The target is a bacterial YdhG-like domain-containing protein.

Target sequence: MAKQKIELNSEVSAFLDALEHPLRPVIEELRIGILSADNNLTESIKWNGPNYSLGGEDRITMRVQPPTSASIQLIFHRGAKKQERPKSKLIDDPSNLLIWKENDRAVATFKSVADLEEEQPHLTAIVKKWLSAAK

Starting nanobody, numbered sequentially along the chain like the target: QVQLQESGGGLVQPGGSLRLSCAASGSSLEGVTMGWYRQTPGNQRELVATITSDDRKEYADSLKGRFTISRENAENTVYLQMNSLKPEDTAIYYCKYLLRENPTVAYIYWGQGTQVTVSS

Predicted starting complex, target first:
Amino acid sequence: MAKQKIELNSEVSAFLDALEHPLRPVIEELRIGILSADNNLTESIKWNGPNYSLGGEDRITMRVQPPTSASIQLIFHRGAKKQERPKSKLIDDPSNLLIWKENDRAVATFKSVADLEEEQPHLTAIVKKWLSAAK
Amino acid sequence: QVQLQESGGGLVQPGGSLRLSCAASGSSLEGVTMGWYRQTPGNQRELVATITSDDRKEYADSLKGRFTISRENAENTVYLQMNSLKPEDTAIYYCKYLLRENPTVAYIYWGQGTQVTVSS
């Protein structure tokens, strides 16, 4: 039997409490889903939303603004530093969950807890692949 | 500390039925989301079904109508009723237990899995 402890950053939680987003249940499940993919991820607030870093490098940002939005988005990226652009998409996504903006920038969108629960295994796989490839 | 015990797997003929059980010990199911996932060799785990503490159920689209998740809180047990089984349902079935202990801590527990084999 495998056990995993997920530590949620209290400042992120306080930010979300103040935001009062109607999709807070989706946000909470996404926080747990992202953090569960790699125990070394850290959670913070950047760009007015939850942000996830590995080894000090920003990798995933959750778009939670405006609080009137009907969906929550995850932005997969390689942080603020300029890097060589990949010649092809950074990872393969056979589930087609990602909408690609650049070869190293993609977006996943979730409108409900039901949507997220259906996609959870695909999301977990995508997060793991992204963290490995975006080093 | 939570322990999960899956049972009810085994060998069954196509078209048959099985009922999987996942008994949780060390904690109640209050405030807990439970789920069933399955995995074949060389593939990632895939959703079968989930059930929340307020009894909201979700199923993988391809399995809807054949599989039913339910829970019995007095027994700290979640069930998966599997009907009209097909050879492609052959997999190891895992129970997942998600606990939000407090605003800063959550725990995910996985069972050891139970093998379901639908004979050809």
């Amino acid at each position: 039997m495998a056990k995993q402890k997920i530590e949620l950053n209290s400042e992120v939680s306080a930010f979300l409490d103040a935001l009062e987003h109607p999709l807070r249940p989706v946000i909470e499940e996404l926080r747990i889903g992202i953090l569960s993919a790699d125990n070394n991820l850290t959670e913070s607030i950047k760009w007015n939303g939850p942000n996830y870093s590995l080894g000090g490098e920003d990798r995933i940002t959750m778009r939670v603004q405006p609080p009137t939005s009907a969906s929550i988005q995850l932005i997969f990226h390689r942080g603020a530093k300029k890097q060589e652009r990949p010649k092809s998409k950074l990872i393969d996504d056979p589930s087609n969950l990602l909408i690609w903006k650049e070869n190293d920038r993609a977006v996943a969108t979730f409108k409900s807890v039901a949507d997220l629960e259906e996609e959870q295994p695909h999301l977990t796989a995508i997060v793991k692949k992204w963290l490995s490839a975006a080093k | 500390q939570v322990q999960l015990q899956e049972s009810g797997g085994g060998l069954v003929q196509p078209g048959g039925s099985l009922r999987l059980s996942c008994a949780a010990s060390g904690s109640s199911l209050e405030g807990v989301t439970m789920g069933w996932y399955r995995q074949t060799p060389g593939n990632q785990r895939e959703l079968v079904a989930t059930i929340t503490s307020d009894d909201r159920k979700e199923y993988a689209d391809s399995l809807k109508g054949r599989f039913t998740i339910s829970r019995e809180n007095a027994e700290n047990t979640v069930y998966l009723q599997m009907n009209s089984l097909k050879p492609e349902d052959t997999a190891i079935y895992y129970c997942k237990y998600l606990l939000r202990e407090n605003p800063t801590v959550a725990y995910i527990y996985w069972g050891q899995g139970t093998q379901v084999t639908v004979s050809s």

Every structure and change in binding described here is computed, and none has been measured.

## Arg100 in CDR3

The binder's Arg100 forms a salt bridge with target Glu28 and rests against target Ile32. What happens with Arg100Ile, which removes the charge?

Predicted affinity decreases sharply, and the variant has no reliable binding pose. Isoleucine cannot form the salt bridge, which the starting design may need when nothing else compensates. The starting design remains the incumbent, the best so far.

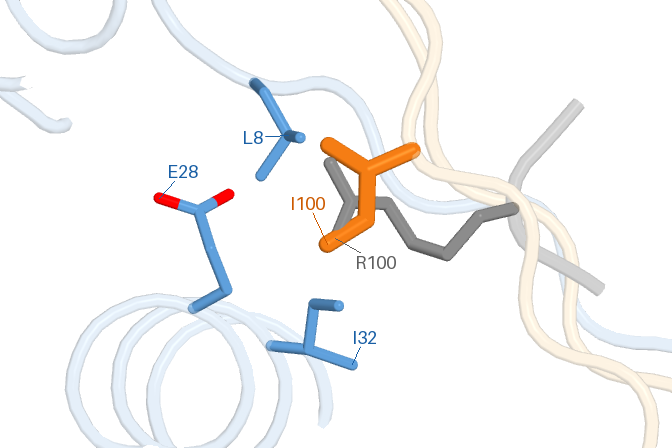
Arg100Ile near target Leu8, Glu28 and Ile32, with the old side chain gray, the new one orange and target residues blue. These views use one predicted model apiece and draw its polar contacts as dashes; the text follows the consensus of the predictions, so the two can differ.

## Edits in CDR2 and CDR3

This variant combines Asp55Gly, Lys57Ile, Arg100Ile and Val105Ile. The binder's Asp55 and Lys57 make no lasting target contact, while its Val105 lies against target Lys5. How does Arg100Ile fare in this company?

The variant is a far poorer predicted binder and is discarded. No dependable pose emerges, so the added edits evidently fail to rescue Arg100Ile.

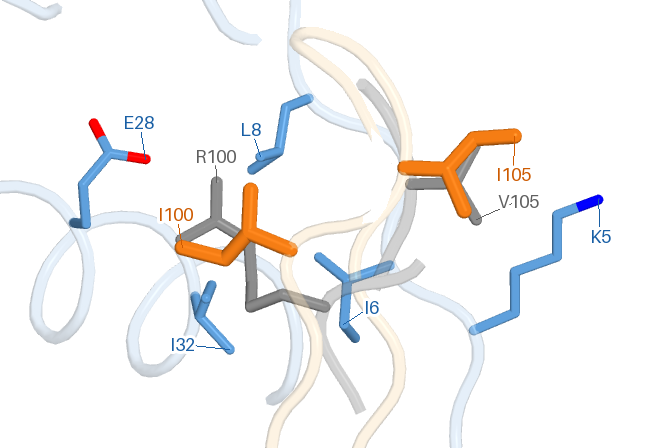
Arg100Ile and Val105Ile with target Lys5, Ile6, Leu8, Glu28 and Ile32.

## A more hydrophobic CDR3

Arg100Phe comes with Pro103Ala, Thr104Leu and Tyr107Phe. In the incumbent, Pro103 grazes target Leu8 and Ser13, Thr104 shares a backbone hydrogen bond with target Leu8 and touches Ser10, and Tyr107 lies on target Lys3 and Lys5. What does a greasier loop do?

Predicted affinity is essentially unchanged, and the incumbent stays. The pose, however, is different. Phe100 meets target His77, Gly79 and Arg105; Leu104 touches target Lys101 and makes a backbone hydrogen bond to Arg63; and Phe107 sits against target Trp47, Thr61 and Ile75. The loop seems to have found another patch, which says little about the original site.

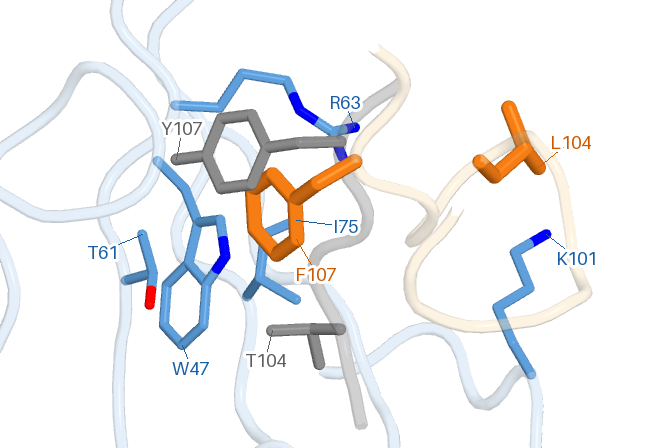
Thr104Leu and Tyr107Phe, with the incumbent superimposed on the variant, beside target Trp47, Thr61, Arg63, Ile75 and Lys101.

## Arg56 and three CDR3 positions

Here the edits are Arg56Ile, Leu98Met, Ala106Thr and Ile108Leu. Arg56 forms a salt bridge with target Glu117, and Leu98 contacts target Ile32. Ala106 and Ile108 pair their backbones with target Ile6 and Gln4, respectively, and Ile108 also leans on Ile6. Can the interface absorb all four?

The set is predicted to be severely damaging and is dropped. With no credible pose, either the lost salt bridge or the altered packing could be responsible.

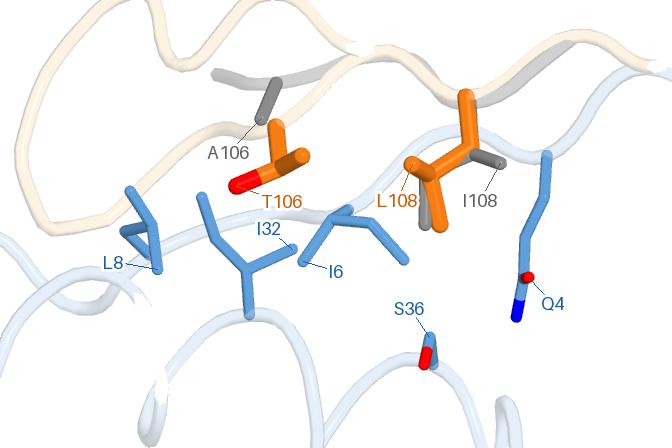
Ala106Thr and Ile108Leu, overlaid on the incumbent's pose, with target Gln4, Ile6, Leu8, Ile32 and Ser36.

## Glycine at 108

Ile108Gly removes the binder side chain that touches target Ile6 but keeps the backbone groups that bond to target Gln4. Is the backbone enough?

The edit is computed to be unfavorable, the pose becomes uncertain, and Ile108 stays. Isoleucine favors an extended strand and supplies nonpolar packing, and flexible glycine probably sacrifices both.

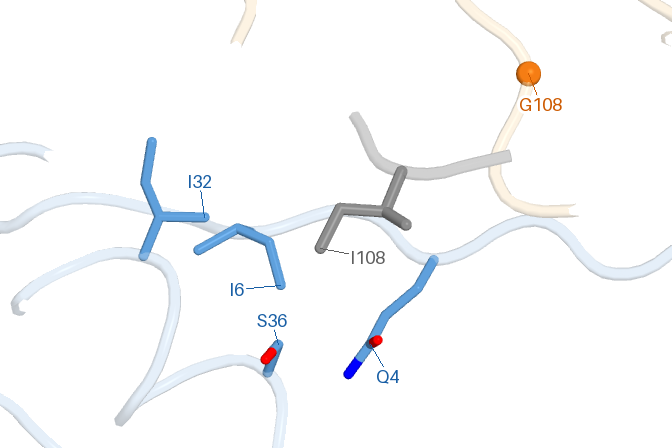
Ile108Gly, overlaid on the incumbent's pose, with target Gln4, Ile6, Ile32 and Ser36.

## Serine at 98

The binder's Leu98 rests on Ile32, in a target helix. What follows when Leu98Ser makes it small and polar?

Predicted affinity decreases, and Leu98 is kept. No pose is well supported, plausibly because serine is too short and polar to replace a contact between two aliphatic side chains.

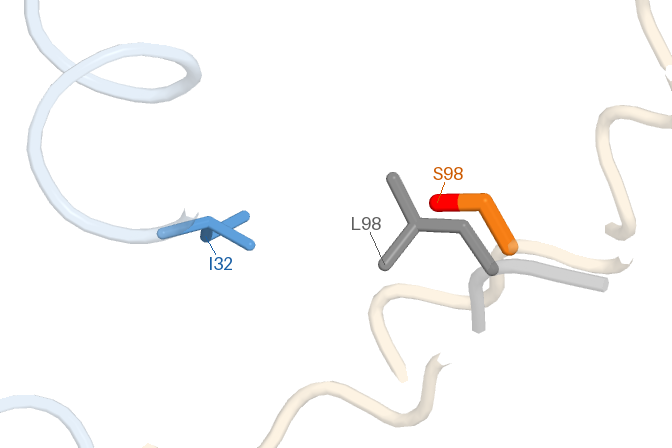
Leu98Ser beside target Ile32.

## Proline at 109

The binder's Tyr109 lies against target Lys3, between Ile108 and Trp110, whose backbones bond to target Gln4 and Ala2. How does Tyr109Pro suit this stretch?

It is expected to reduce affinity greatly and is set aside. The complex has no trustworthy pose. Proline lacks a backbone NH and fits poorly within a strand, so it probably distorts the pairing as well as removing the tyrosine's contact.

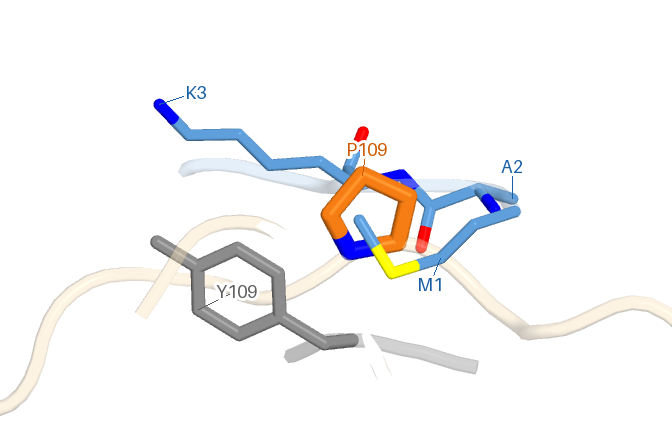
Tyr109Pro, overlaid on the incumbent's pose, with target Met1, Ala2 and Lys3.

## Aromatics at 98 and 108

Thr52Ala, Leu98Phe, Ile108Trp and Tyr109Leu arrive together. Thr52 only brushes target Glu117, while the other three residues contact target Ile32, Ile6 and Lys3, respectively. What comes of redistributing the bulk?

This is a much poorer predicted binder, without a convincing pose, and the incumbent stands. The rings at 98 and 108 may crowd spaces suited to aliphatic side chains, although no edit can be blamed individually.

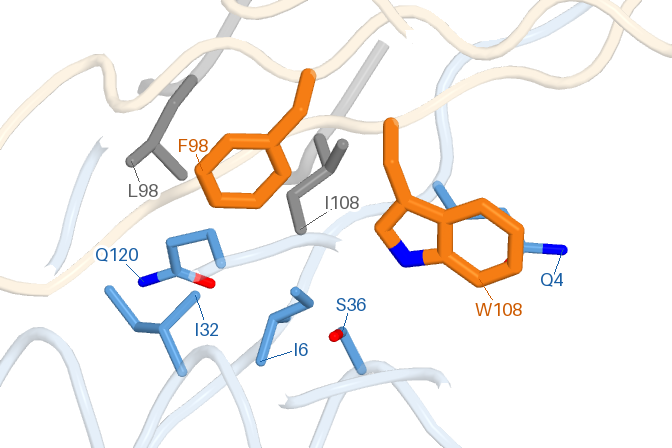
Ile108Trp and Leu98Phe with target Gln4, Ile6, Ile32, Ser36 and Gln120.

## Histidine at 108

Ile108His replaces the binder's branched side chain beside target Ile6 with a polar ring. Does the ring serve in its place?

The edit is computed to be strongly unfavorable and is not kept. Again no pose is reliable. Together with the glycine result, this suggests that the position depends on isoleucine's shape and nonpolar character.

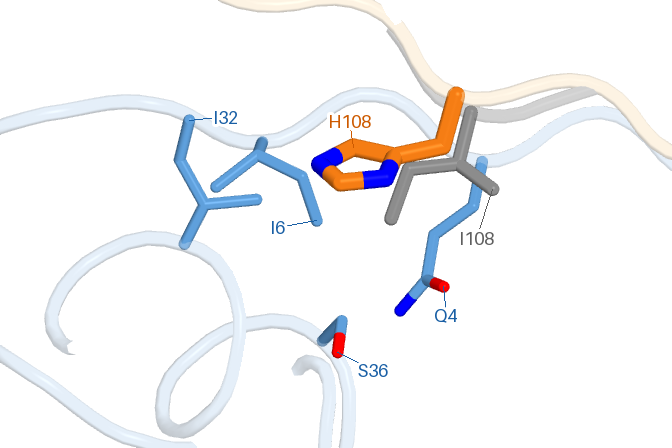
Ile108His, overlaid on the incumbent's pose, with target Gln4, Ile6, Ile32 and Ser36.

## Moving an arginine, with an edit at 57

Lys57Ile, Arg100Ile, Pro103Arg and Val105Thr make up this variant. The arginine facing target Glu28 goes, and another replaces the proline that skims target Leu8 and Ser13. Lys57 has no stable target partner, and Val105 touches target Lys5. How does the exchange work out?

Predicted affinity decreases, so the incumbent is retained. Without a dependable pose, no contacts are available to explain the result.

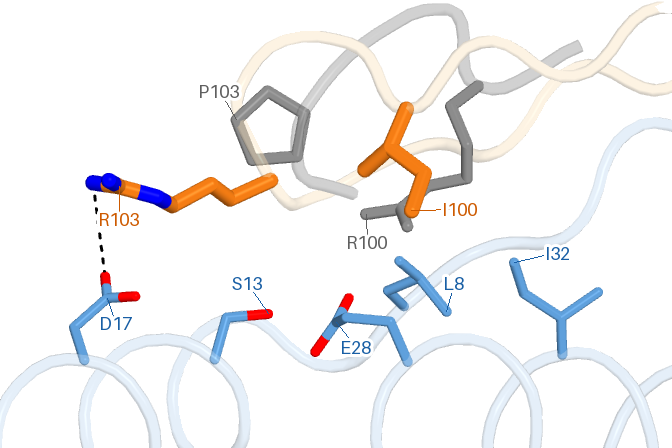
Arg100Ile and Pro103Arg with target Leu8, Ser13, Asp17, Glu28 and Ile32.

## Moving an arginine, with an edit at 52

Arg100Ile, Pro103Arg and Val105Thr return, now with Thr52Leu and with Lys57 left intact. The binder's Thr52 makes only glancing contact with target Glu117. Does the choice of CDR2 edit matter?

Predicted affinity increases greatly, and the variant becomes the incumbent with all four edits. Leu52 settles against target Pro25 and Val113, a nonpolar patch well suited to leucine. Arg103 forms a salt bridge with target Asp17, makes a backbone hydrogen bond to Ser13, and lies along Ser13 and Ala14. Ile100 touches target Glu28, and Thr105 keeps the contact with target Lys5.

In the binder's framework, Tyr37 gains a hydrogen bond to target Glu117 and Gln44 reaches target Pro121. Thr104 loses its contact with target Ser10, and Tyr107 loses target Lys3. The new contacts plausibly outweigh the missing Glu28 salt bridge. Since the previous variant shares all three CDR3 edits, the difference lies in gaining Leu52, keeping Lys57, or both.

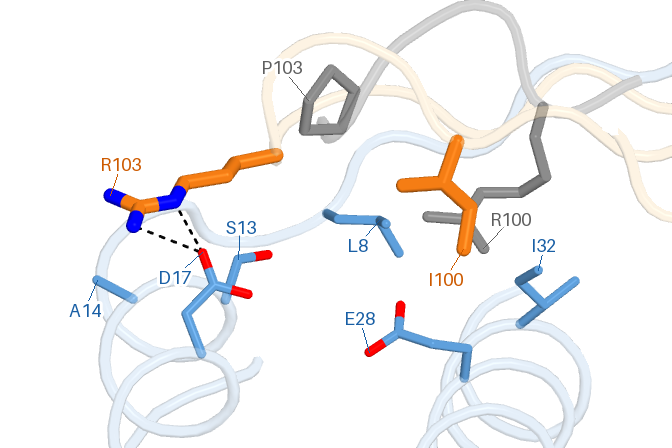
Pro103Arg and Arg100Ile with target Leu8, Ser13, Ala14, Asp17, Glu28 and Ile32.

## Asparagine at 54

The incumbent's Asp54 has no persistent contact with the target. What is the effect of neutralizing it with Asp54Asn?

The variant is a poorer predicted binder, so Asp54 stays. Asn54 also makes no steady contact, but the binder's nearby Arg56 loses a hydrogen bond to the backbone of target Pro22. The aspartate may help hold that arginine in position.

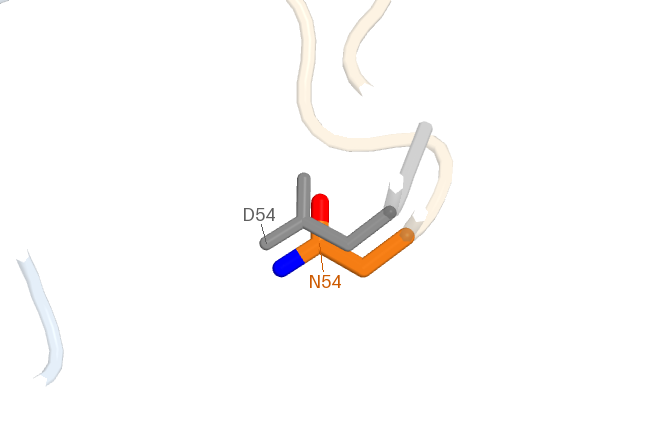
Asp54Asn, with no target residue close enough to be drawn.

## Four polar replacements

This variant carries Tyr59Lys, Ile100Thr, Arg103Lys and Ala106Asn. Tyr59 grazes target Ala114, Ile100 touches target Glu28, and Arg103 bridges to target Asp17. Ala106 pairs with target Ile6 and now also contacts Ile32. How do these positions respond?

The combination is expected to reduce affinity severely and is rejected. No pose is credible. Lysine may not reproduce arginine's broad contact, and asparagine may fit badly against target Ile32, but the edits cannot be separated.

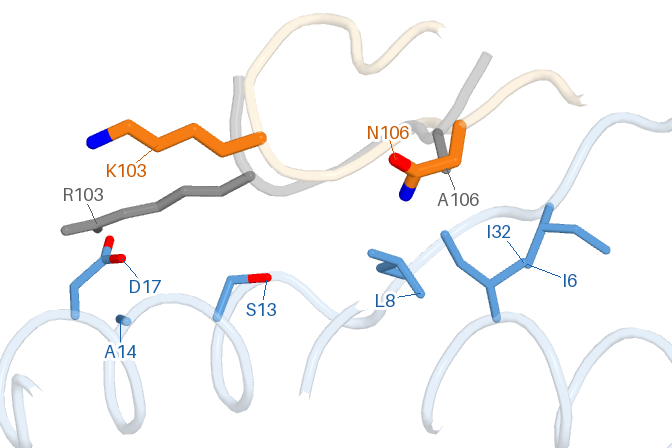
Ala106Asn and Arg103Lys with target Ile6, Leu8, Ser13, Ala14, Asp17 and Ile32.

## Glycine at 102

The binder's Asn102 sits next to Arg103 and has no regular target contact. What does Asn102Gly do?

The edit is predicted to be advantageous and joins the incumbent. Gly102 makes no steady contact either, but Arg103 now also touches target Ser10, while the binder's Gln3 loses target Met1. Glycine's backbone freedom may let the loop seat the arginine more comfortably.

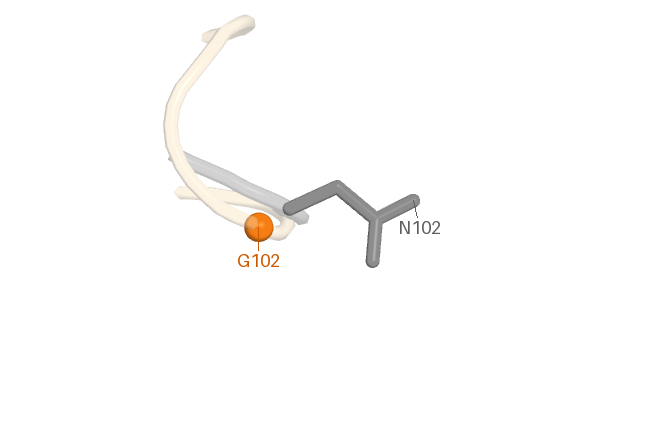
Asn102Gly, with no target residue near enough to show.

## Alanine at 32

The binder's own Val32, in CDR1, makes no sustained contact with the target. Does trimming it with Val32Ala make a difference?

The edit is predicted to be tolerated, with no clear gain, and is not adopted. Ala32 also stays off the target. The binder's Gln3 regains target Met1, a contact that appears to matter little.

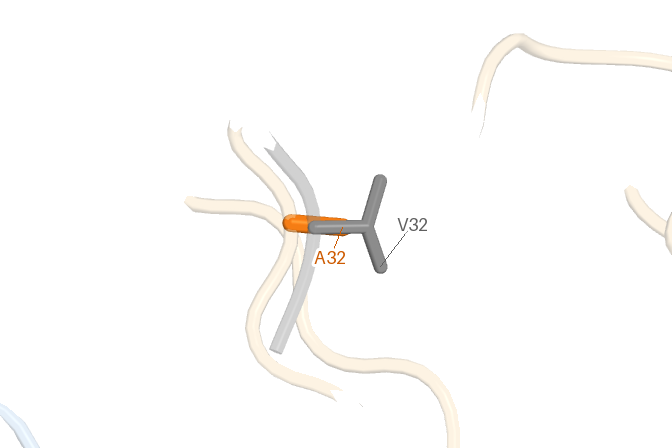
Val32Ala, with no target residue within drawing range.

## Glycine at 55

Asp55Gly, seen earlier in a combination, now comes alone. The binder's Asp55 has no consistent target partner. What does removing its side chain do?

Predicted affinity holds about level, and the incumbent keeps Asp55. Gly55 gains no contact, suggesting that this side chain is dispensable, unlike that of neighboring Asp54.

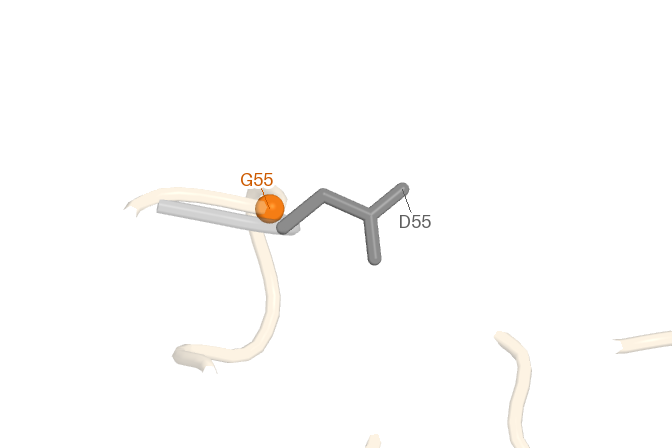
Asp55Gly, with no target residue close enough to appear.

## What the target wants

The best design carries Thr52Leu, Arg100Ile, Asn102Gly, Pro103Arg and Val105Thr. It has a confidently modelled interface and is a far better predicted binder than the starting nanobody.

Its sequence is: QVQLQESGGGLVQPGGSLRLSCAASGSSLEGVTMGWYRQTPGNQRELVATILSDDRKEYADSLKGRFTISRENAENTVYLQMNSLKPEDTAIYYCKYLLIEGRTTAYIYWGQGTQVTVSS

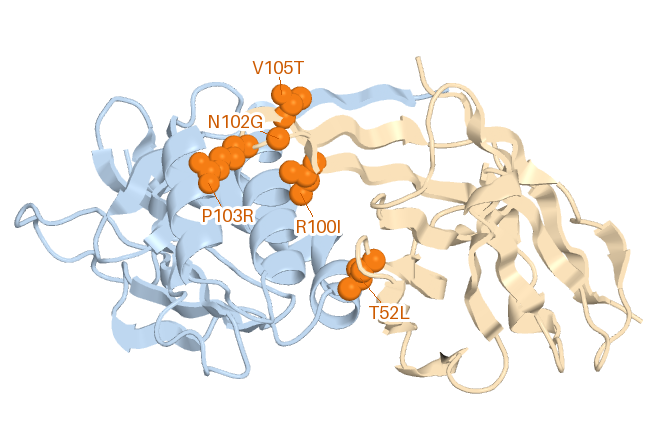
The whole final complex, with the target pale blue, the binder pale orange and the side chains that differ from the start as orange spheres.

The predictions favor a binder that runs alongside the target's N-terminal strand, with the backbones of Thr104, Ala106, Ile108 and Trp110 bonding to target Leu8, Ile6, Gln4 and Ala2. They favor keeping isoleucine at 108, tyrosine at 109 and an aliphatic Leu98 against target Ile32. Ile100, which ends up against target Leu8, works only in combination with other edits.

On the target's helices, the favored design places Leu52 on target Pro25 and Val113, and Arg103 against target Asp17, with flexible Gly102 beside it. Its Tyr37 and Lys96 give target Glu117 a hydrogen bond and a salt bridge. Its Arg56 bonds to the backbone of target Pro22, apparently supported by Asp54.

The predictions argue against proline at binder position 109, glycine or histidine at 108, serine at 98, asparagine at 54, and Arg100Ile on its own. Binder positions 32 and 55 accept smaller residues, but with no predicted benefit.